# Shaping an antibody Fv against a STAS domain

The target is a STAS domain-containing protein from Acidithiobacillaceae: MPAEATWERDSGGGLLLCGDWRLRPLDQVLRRGAGSLLRQRWEYLSFTKVTALDSATLAFVLDWQSAQRALGSPAELRDPPQTLLDLAKLYGLTQLWQENIHA

The starting binder is an antibody Fv: VH: QVQLVQSGAEVKKPGSSVKVSCKASGGTSKRYYLSWVRQAPGQGLEWMGGIYGKNGVANYAQKFQGRVTITADESTSTAYMELSSLRSEDTAVYYCARGNGGVPPDDNQVWGKGTTVTVSS VL: QSVLTQPPSVSAAPGQKVTISCSGSSSNIEDNLVSWYQQLPGTAPKLLIYDDDKRPSGIPDRFSGSKSGTSATLGITGLQTGDEADYYCGTDDVNKPLGWVFGGGTKLTVL

Folding the sequences together gives this model.
Amino acid sequence: MPAEATWERDSGGGLLLCGDWRLRPLDQVLRRGAGSLLRQRWEYLSFTKVTALDSATLAFVLDWQSAQRALGSPAELRDPPQTLLDLAKLYGLTQLWQENIHA
Amino acid sequence: QVQLVQSGAEVKKPGSSVKVSCKASGGTSKRYYLSWVRQAPGQGLEWMGGIYGKNGVANYAQKFQGRVTITADESTSTAYMELSSLRSEDTAVYYCARGNGGVPPDDNQVWGKGTTVTVSS
Amino acid sequence: QSVLTQPPSVSAAPGQKVTISCSGSSSNIEDNLVSWYQQLPGTAPKLLIYDDDKRPSGIPDRFSGSKSGTSATLGITGLQTGDEADYYCGTDDVNKPLGWVFGGGTKLTVL
Repeated sequence: MPAEATWERDSGGGLLLCGDWRLRPLDQVLRRGAGSLLRQRWEYLSFTKVTALDSATLAFVLDWQSAQRALGSPAELRDPPQTLLDLAKLYGLTQLWQENIHA
Repeated sequence: QVQLVQSGAEVKKPGSSVKVSCKASGGTSKRYYLSWVRQAPGQGLEWMGGIYGKNGVANYAQKFQGRVTITADESTSTAYMELSSLRSEDTAVYYCARGNGGVPPDDNQVWGKGTTVTVSS
Repeated sequence: QSVLTQPPSVSAAPGQKVTISCSGSSSNIEDNLVSWYQQLPGTAPKLLIYDDDKRPSGIPDRFSGSKSGTSATLGITGLQTGDEADYYCGTDDVNKPLGWVFGGGTKLTVL
């Protein structure tokens, strides 16, 4: 089956990422409303339904957090997979996330 | 179900200011975004700005930047929109609208009934 | 003038289907989520569609939204006389950060 990225509004005001958020599926979902995912104010970003990710996913997360901080959001990350945390370590970015990661 | 109750109609002279209130009842969530939208007689809808109630961060349409101030008082569940340097073109019905997300609406959006502001000399 | 273009009016008979278009650009409709609002005469607007094609609770499924490229469409089937209203589209614009825009509105007449 083709890899697909989708998203949902979580009941707590969070953005829930669903499915495969690697480069190709990520690019496809971004072409269909990406501006609103960044320009809306979200309370958190949740990874509970993410099935796959890569460095493109990390880049999106950083862009999302930057946009959310400009909107006054704490830009929380919820349930980040270990692979995302490992990528952040690899790029020296864990300081940016220490205050905003929740299980 | 959240209901929004707005303050009563206002008649103002050019150059003055108006402050319209929007009180929420029936809800307990502090995670909301409240927008102000106006509609001049016979015209369409025009977004003015909004505020995230929990932390008081406000956003404004460029057209109104410098003339509009949007605030919220969590203790009374009331948001306010103050428009200064009023002109006859500011005659309109002013609506508040509230939802859970940012500027775009979501499943829980509700609207107040509107406050008529008339600016005449 | 609005950057989102809607026809000034549309009409159809009871029981029929009507569509209302909203034309914009890549910076607004194509890249962002579109909403639709109904304003019955003398009343506040009401949300009909959000996130391009989702209905809030209480909105019947005869109202639908869709988007293709830089154009969005509100569909209404099984028209009723109570559907006579003004209809507005709305969305973000990437060139106007933190800004929301509405279309100019479409008056629906049910004949």

Binder residues carry the label HC (heavy chain) or LC (light chain), and unlabelled residues belong to the target. Numbering is sequential along each chain and follows no antibody scheme.

The site spans a helical region from L30 to R39, the following loop from Q40 to E43, and strand and loop residues from W7 to G13. It is rich in arginine, with an acidic residue at E43. All structures and outcomes here come from computation, and none has been measured.

## Trial 1: HC Y52E, LC D31N and LC L98K

HC Y52 rests against R41 and hydrogen-bonds to E43, LC D31 makes a backbone hydrogen bond with G35, and LC L98 contacts L71. The predicted effect of mutating them together is a large drop in target engagement. No reliable pose emerges, so we cannot single out a cause.

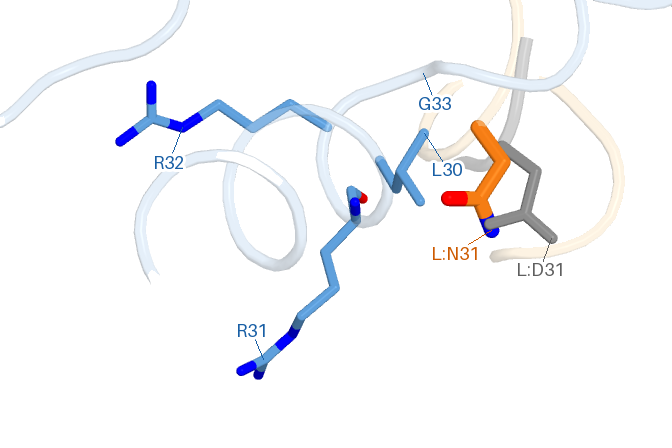
LC D31N near target L30, R31, R32 and G33, with the old side chain gray, the new one orange and target residues blue. The close-ups each come from a single predicted structure, whose polar contacts are dashed; some don't hold up in repeat predictions, and the text doesn't count them.

## Trial 2: LC N32G

LC N32, in CDR-L1, hydrogen-bonds to R39. After mutation to glycine, the binder is predicted to bind tighter, and this becomes the best design so far.

The glycine only grazes G33 and S36, but its surroundings rearrange. LC D31 switches its backbone bond from G35 to G33, while LC K96 and LC L98 engage R39. Removing the side chain may let the light chain settle better against the helix.

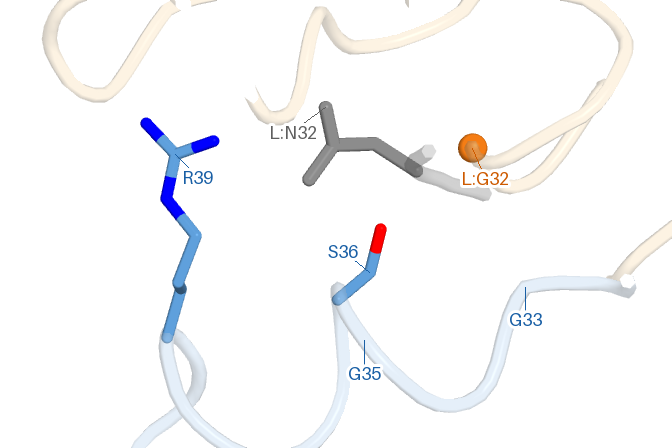
LC N32G beside G33, G35, S36 and R39.

## Trial 3: LC E30K

LC E30 lightly touches R31, R32 and G33. Predicted affinity with lysine shows a steep decline from the best design so far. The lysine makes little contact, and backbone bonds to G33 and R39 disappear elsewhere. Reversing the charge beside target arginines probably introduces repulsion.

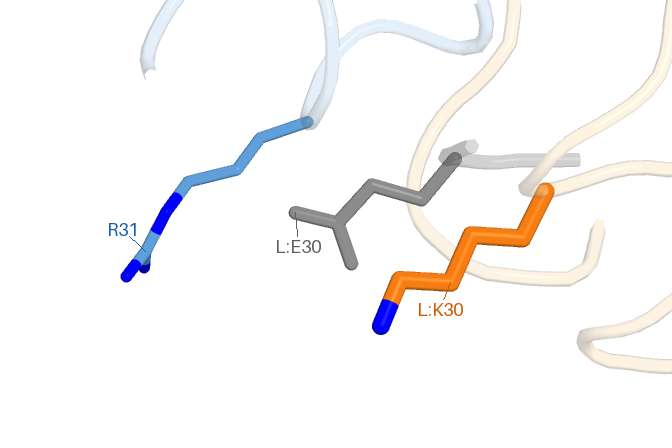
LC E30K near target R31.

## Trial 4: LC E30D

The same glutamate, at the edge of R31 and R32, is now shortened. Modelled affinity is diminished, though less than with lysine. LC D30 takes over the backbone bond to G33, and LC D31 returns to G35. Since the charge is unchanged, side-chain length or loop geometry seems to matter too.

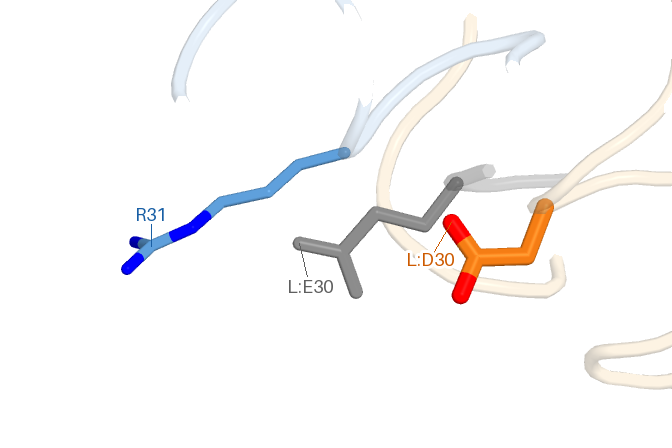
LC E30D near target R31.

## Trial 5: LC G99R

LC G99, in CDR-L3, just brushes R39. Predicted engagement with arginine is comparable to the best design so far, and the mutation is not kept. The arginine also only brushes R39, which suggests that it stays largely outside the interface.

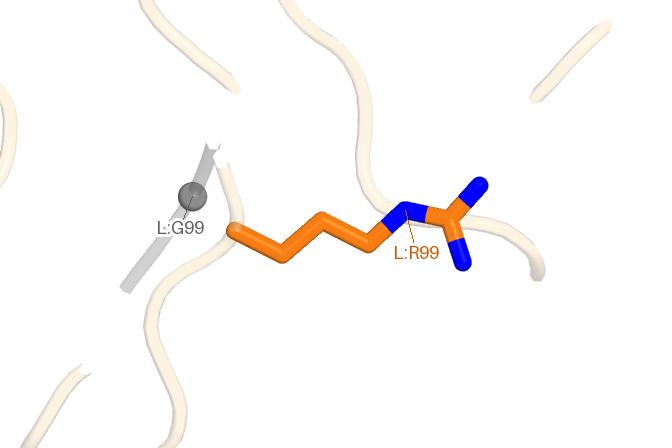
LC G99R, with no target residue close enough to draw.

## Trial 6: HC R31L, HC G101E and HC D106E

HC R31 forms a salt bridge with E43, HC G101 bonds backbone to backbone with R41, and HC D106 lies against R9. After these mutations, the binder is expected to bind as before, and none is kept.

The pose shifts. HC E101 gains a salt bridge with R41 and HC E106 meets S11, but HC L31 has no lasting contact and HC P104 leaves Q40. Gains and losses may cancel.

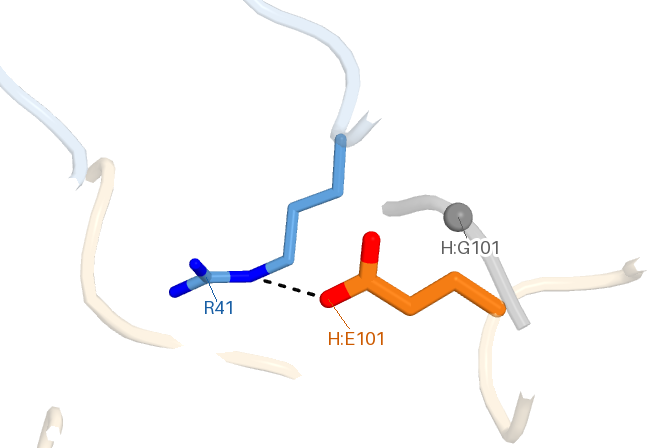
HC G101E beside R41.

## Trial 7: LC L33Y

LC L33 nestles against W7, G33 and S36. With tyrosine, predicted affinity falls far below the best design so far. The model finds no dependable pose, plausibly because the ring is too large for this space.

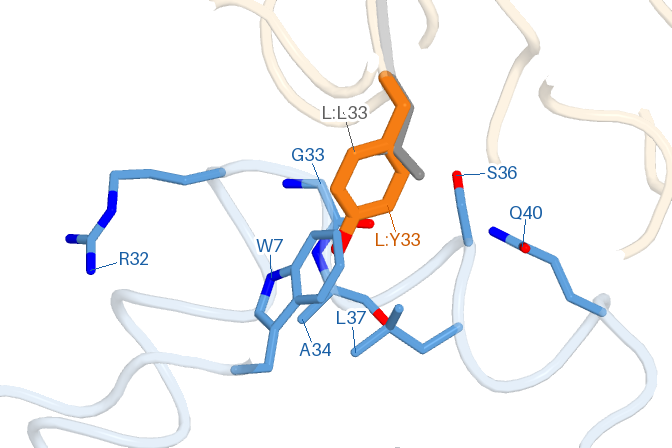
LC L33Y laid onto the earlier pose, among residues including W7, G33, S36 and L37.

## Trial 8: LC D31T, LC G32Y and LC Y50E

LC D31 bonds to the G33 backbone, LC G32 skims G33 and S36, and framework residue LC Y50 grazes R9. Modelled affinity is diminished by this combination.

LC T31 bonds to G35, LC Y32 covers G35, S36 and R39, and LC E50 finds no steady partner. LC D92 trades its S36 bond for a salt bridge with R39. Added contact need not mean a better fit, although the cost cannot be assigned to one mutation.

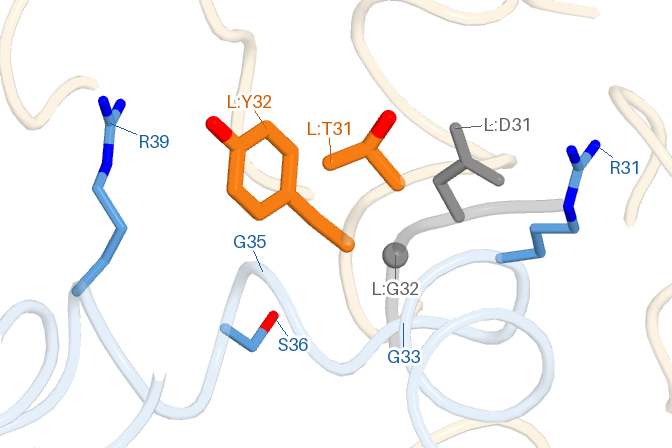
LC D31T and LC G32Y near target R31, G33, G35, S36 and R39.

## Trial 9: HC N55D

HC N55, in CDR-H2, hydrogen-bonds to the L71 backbone in the current model. The predicted effect of aspartate is a large improvement in engagement, making this the best design so far. HC D55 forms a salt bridge with R41. The likely benefit is a complementary charge delivered with almost no change in size.

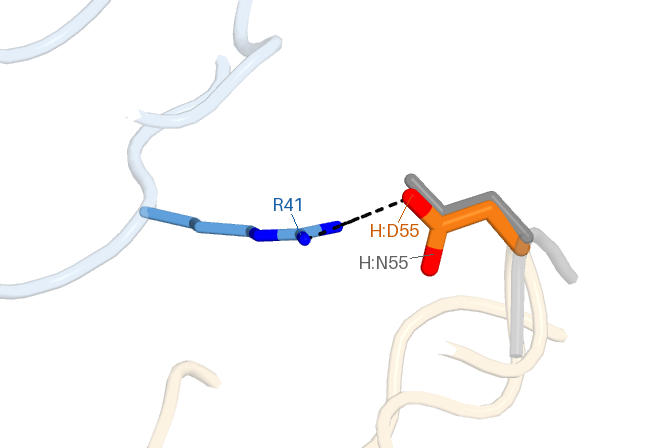
HC N55D beside R41, with the old binder laid onto the new pose.

## Trial 10: LC L33N

LC L33 now sits against W7 and S36. After mutation to asparagine, the binder is predicted to bind much more loosely. The pose shifts, LC N33 only skims R9 and Q40, and LC D51 loses its contact with W7. A polar amide is probably a poor substitute for leucine against the tryptophan ring.

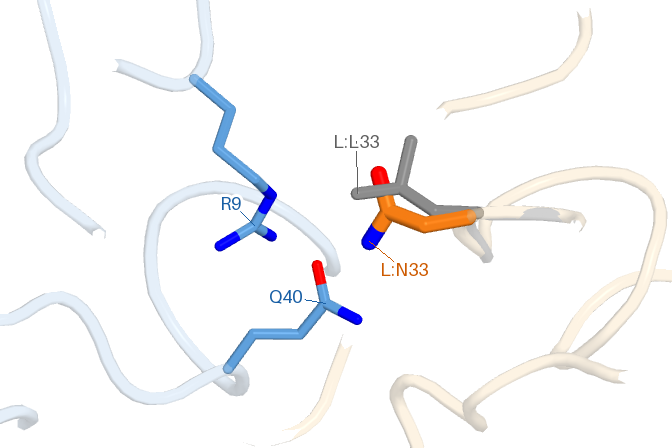
LC L33N near R9 and Q40, with the old binder laid onto the new pose.

## Trial 11: HC R31P

HC R31, in CDR-H1, lies against E43 and pairs with its charge. With proline, predicted affinity declines from the best design so far. HC P31 touches G12 and E43 without a salt bridge, and contacts with R9 and R39 are lost elsewhere. Leucine was tolerated alongside other mutations in trial 6, so proline's rigid backbone may matter as well as the missing charge.

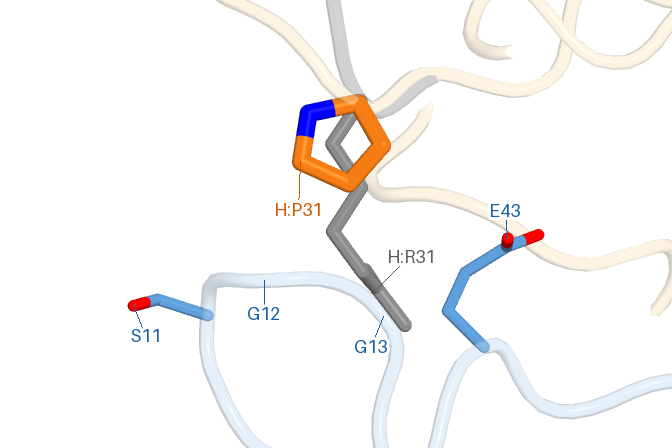
HC R31P near S11, G12, G13 and E43, with the old binder laid onto the new pose.

## Trial 12: HC K30D

HC K30 has no persistent target contact. Modelled affinity is retained with aspartate, and the mutation is not kept. HC D30 also lacks a partner, suggesting that negative charge adds little at this distance from the arginines.

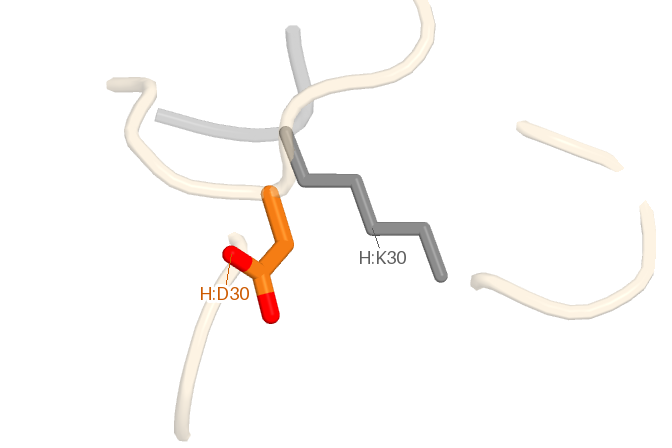
HC K30D, with no target residue close enough to draw.

## Trial 13: HC P104A, LC D31G and LC D51K

HC P104 rests on Q40, LC D31 skims the helical region, and LC D51 contacts W7 while forming a salt bridge with R9. Predicted engagement is greatly reduced, and no trustworthy pose results. Placing lysine opposite R9 is a plausible cause, but the mutations are not tested separately.

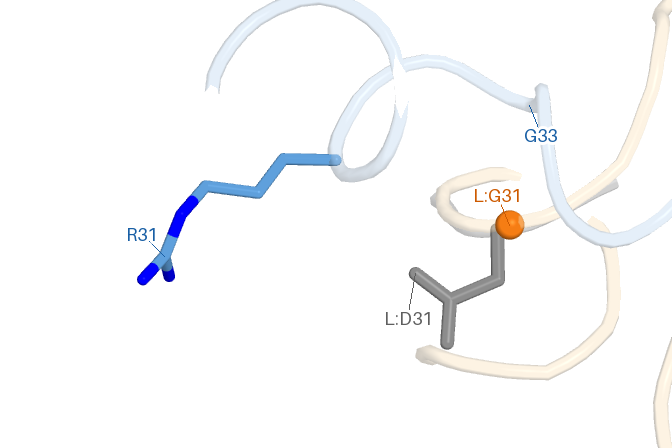
LC D31G near target R31 and G33, laid onto the earlier pose.

## Trial 14: HC Y52F

HC Y52 lies against R41. After it loses its hydroxyl, the binder is predicted to bind more loosely. Phenylalanine still meets R41, while light-chain contacts move from R39 toward Q40. The hydroxyl bonded to E43 in the starting design but shows no such bond in the best design so far, so the local contacts do not explain the decline.

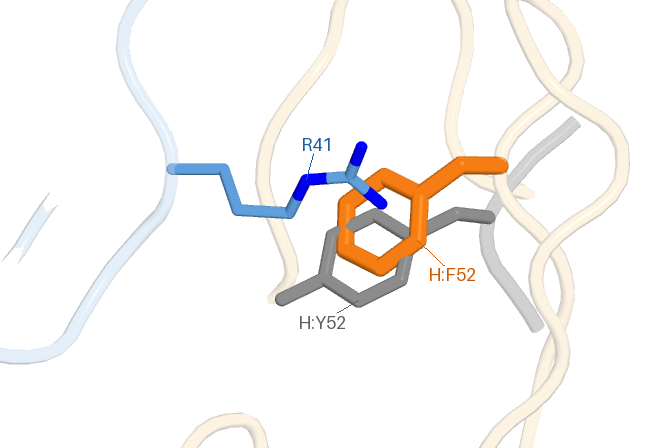
HC Y52F beside R41.

## Trial 15: HC R31D, HC G101N and HC P105F

HC R31 pairs with E43, HC G101 grazes Q40 and R41, and HC P105 brushes R9. Predicted affinity declines sharply, with no credible pose. Aspartate could repel E43, or replacing the proline could reshape CDR-H3, and this trial cannot separate the possibilities.

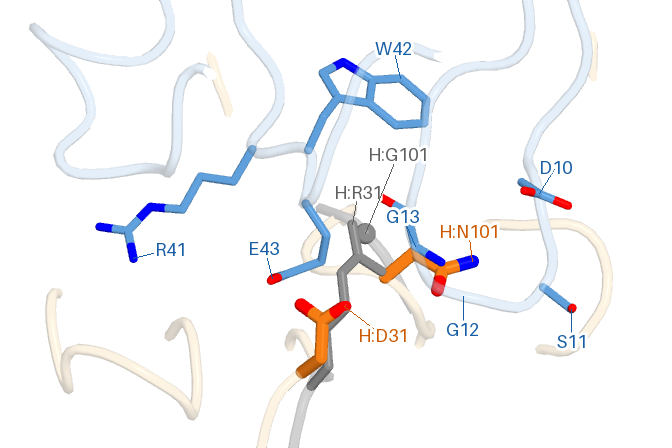
HC R31D and HC G101N near residues including G13, R41, W42 and E43, laid onto the earlier pose.

## Trial 16: HC Y52E

The tyrosine against R41 again becomes glutamate, this time alone. Modelled affinity is greatly diminished. HC E52 loses the R41 contact and sits near the like charge of E43. Repulsion and the missing ring probably both contribute, and may also have done so in trial 1.

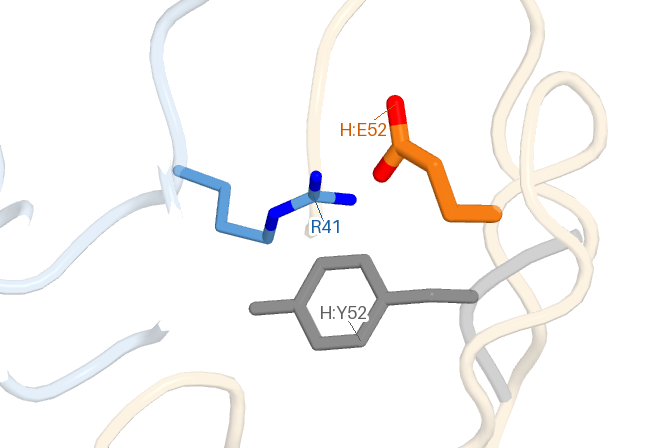
HC Y52E near R41.

## Trial 17: HC G101N, LC D52N and LC L98I

HC G101 lightly touches Q40 and R41, LC D52 grazes R32, and LC L98 rests against R39. Predicted engagement improves, and all these mutations enter the best design so far.

HC N101 hydrogen-bonds to R9 and the R41 backbone and lies against W42. LC N52 bonds to the R32 backbone, while LC I98 only brushes R39. In CDR-L2, LC D53 gains a salt bridge with R32, and LC D51 and LC K54 bond to W7.

Amides can both donate and accept hydrogen bonds, which may suit this exposed backbone, but no mutation earns individual credit. HC G101N also appeared in trial 15, so its partners evidently matter.

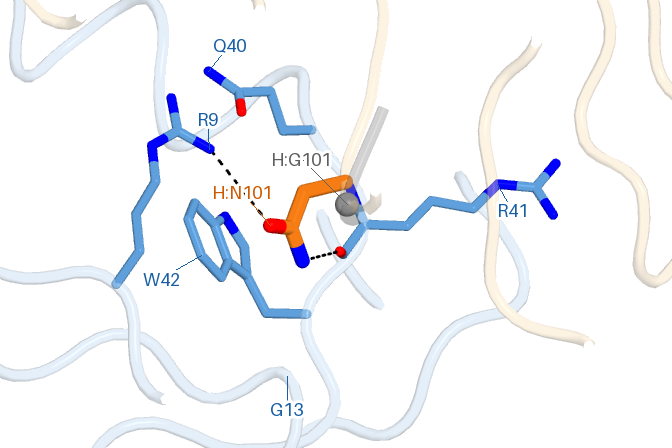
HC G101N among R9, G13, Q40, R41 and W42.

## Trial 18: LC L33V

LC L33 contacts W7, G33 and S36. After mutation to valine, the binder is expected to bind as before, and leucine stays. Valine keeps the same partners. Together with the tyrosine and asparagine results, this suggests that the position suits a modest aliphatic side chain.

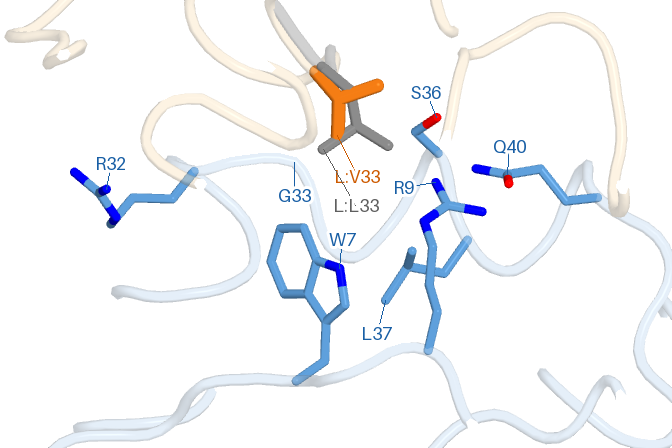
LC L33V among residues including W7, G33, S36 and L37.

## The final design

The overall best comes from trial 17 and carries HC N55D, HC G101N, LC N32G, LC D52N and LC L98I. It is predicted to bind far better than the start, with a confidently modelled interface.

Its sequence is: VH: QVQLVQSGAEVKKPGSSVKVSCKASGGTSKRYYLSWVRQAPGQGLEWMGGIYGKDGVANYAQKFQGRVTITADESTSTAYMELSSLRSEDTAVYYCARGNNGVPPDDNQVWGKGTTVTVSS VL: QSVLTQPPSVSAAPGQKVTISCSGSSSNIEDGLVSWYQQLPGTAPKLLIYDNDKRPSGIPDRFSGSKSGTSATLGITGLQTGDEADYYCGTDDVNKPIGWVFGGGTKLTVL

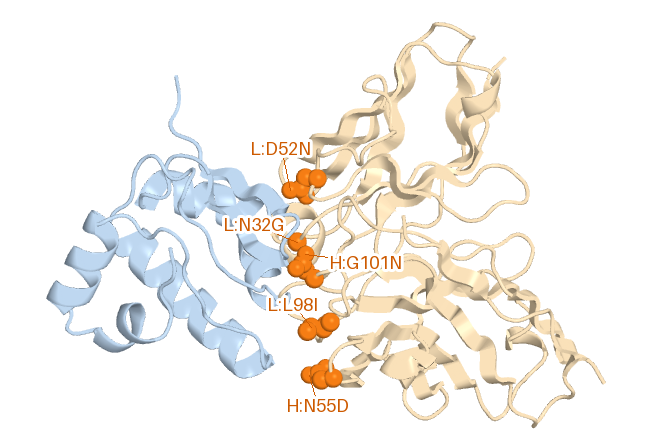
The final complex, with the target pale blue, the binder pale orange and side chains that differ from the start shown as orange spheres.

## What this target wants

The predictions favor acidic residues placed directly against target arginines. HC D55 at R41 has the strongest evidence, and the final interface also pairs LC D51 with R9 and LC D53 with R32. Glutamate is preferred at LC 30.

They also favor tyrosine at HC 52 against R41, leucine or valine at LC 33 against W7, and glycine over asparagine at LC 32. Asparagines at HC 101 and LC 52 bond to target backbone, though their support comes from a combined mutation. In the final model, HC P104 covers Q40 and CDR-L3 holds S36 and R39.

The predictions argue against lysine at LC 30, an acid at HC 52 near E43, proline at HC 31, and bulky or polar residues at LC 33. Charge changes with little or no target contact, as at HC 30 and LC 99, bring no predicted gain.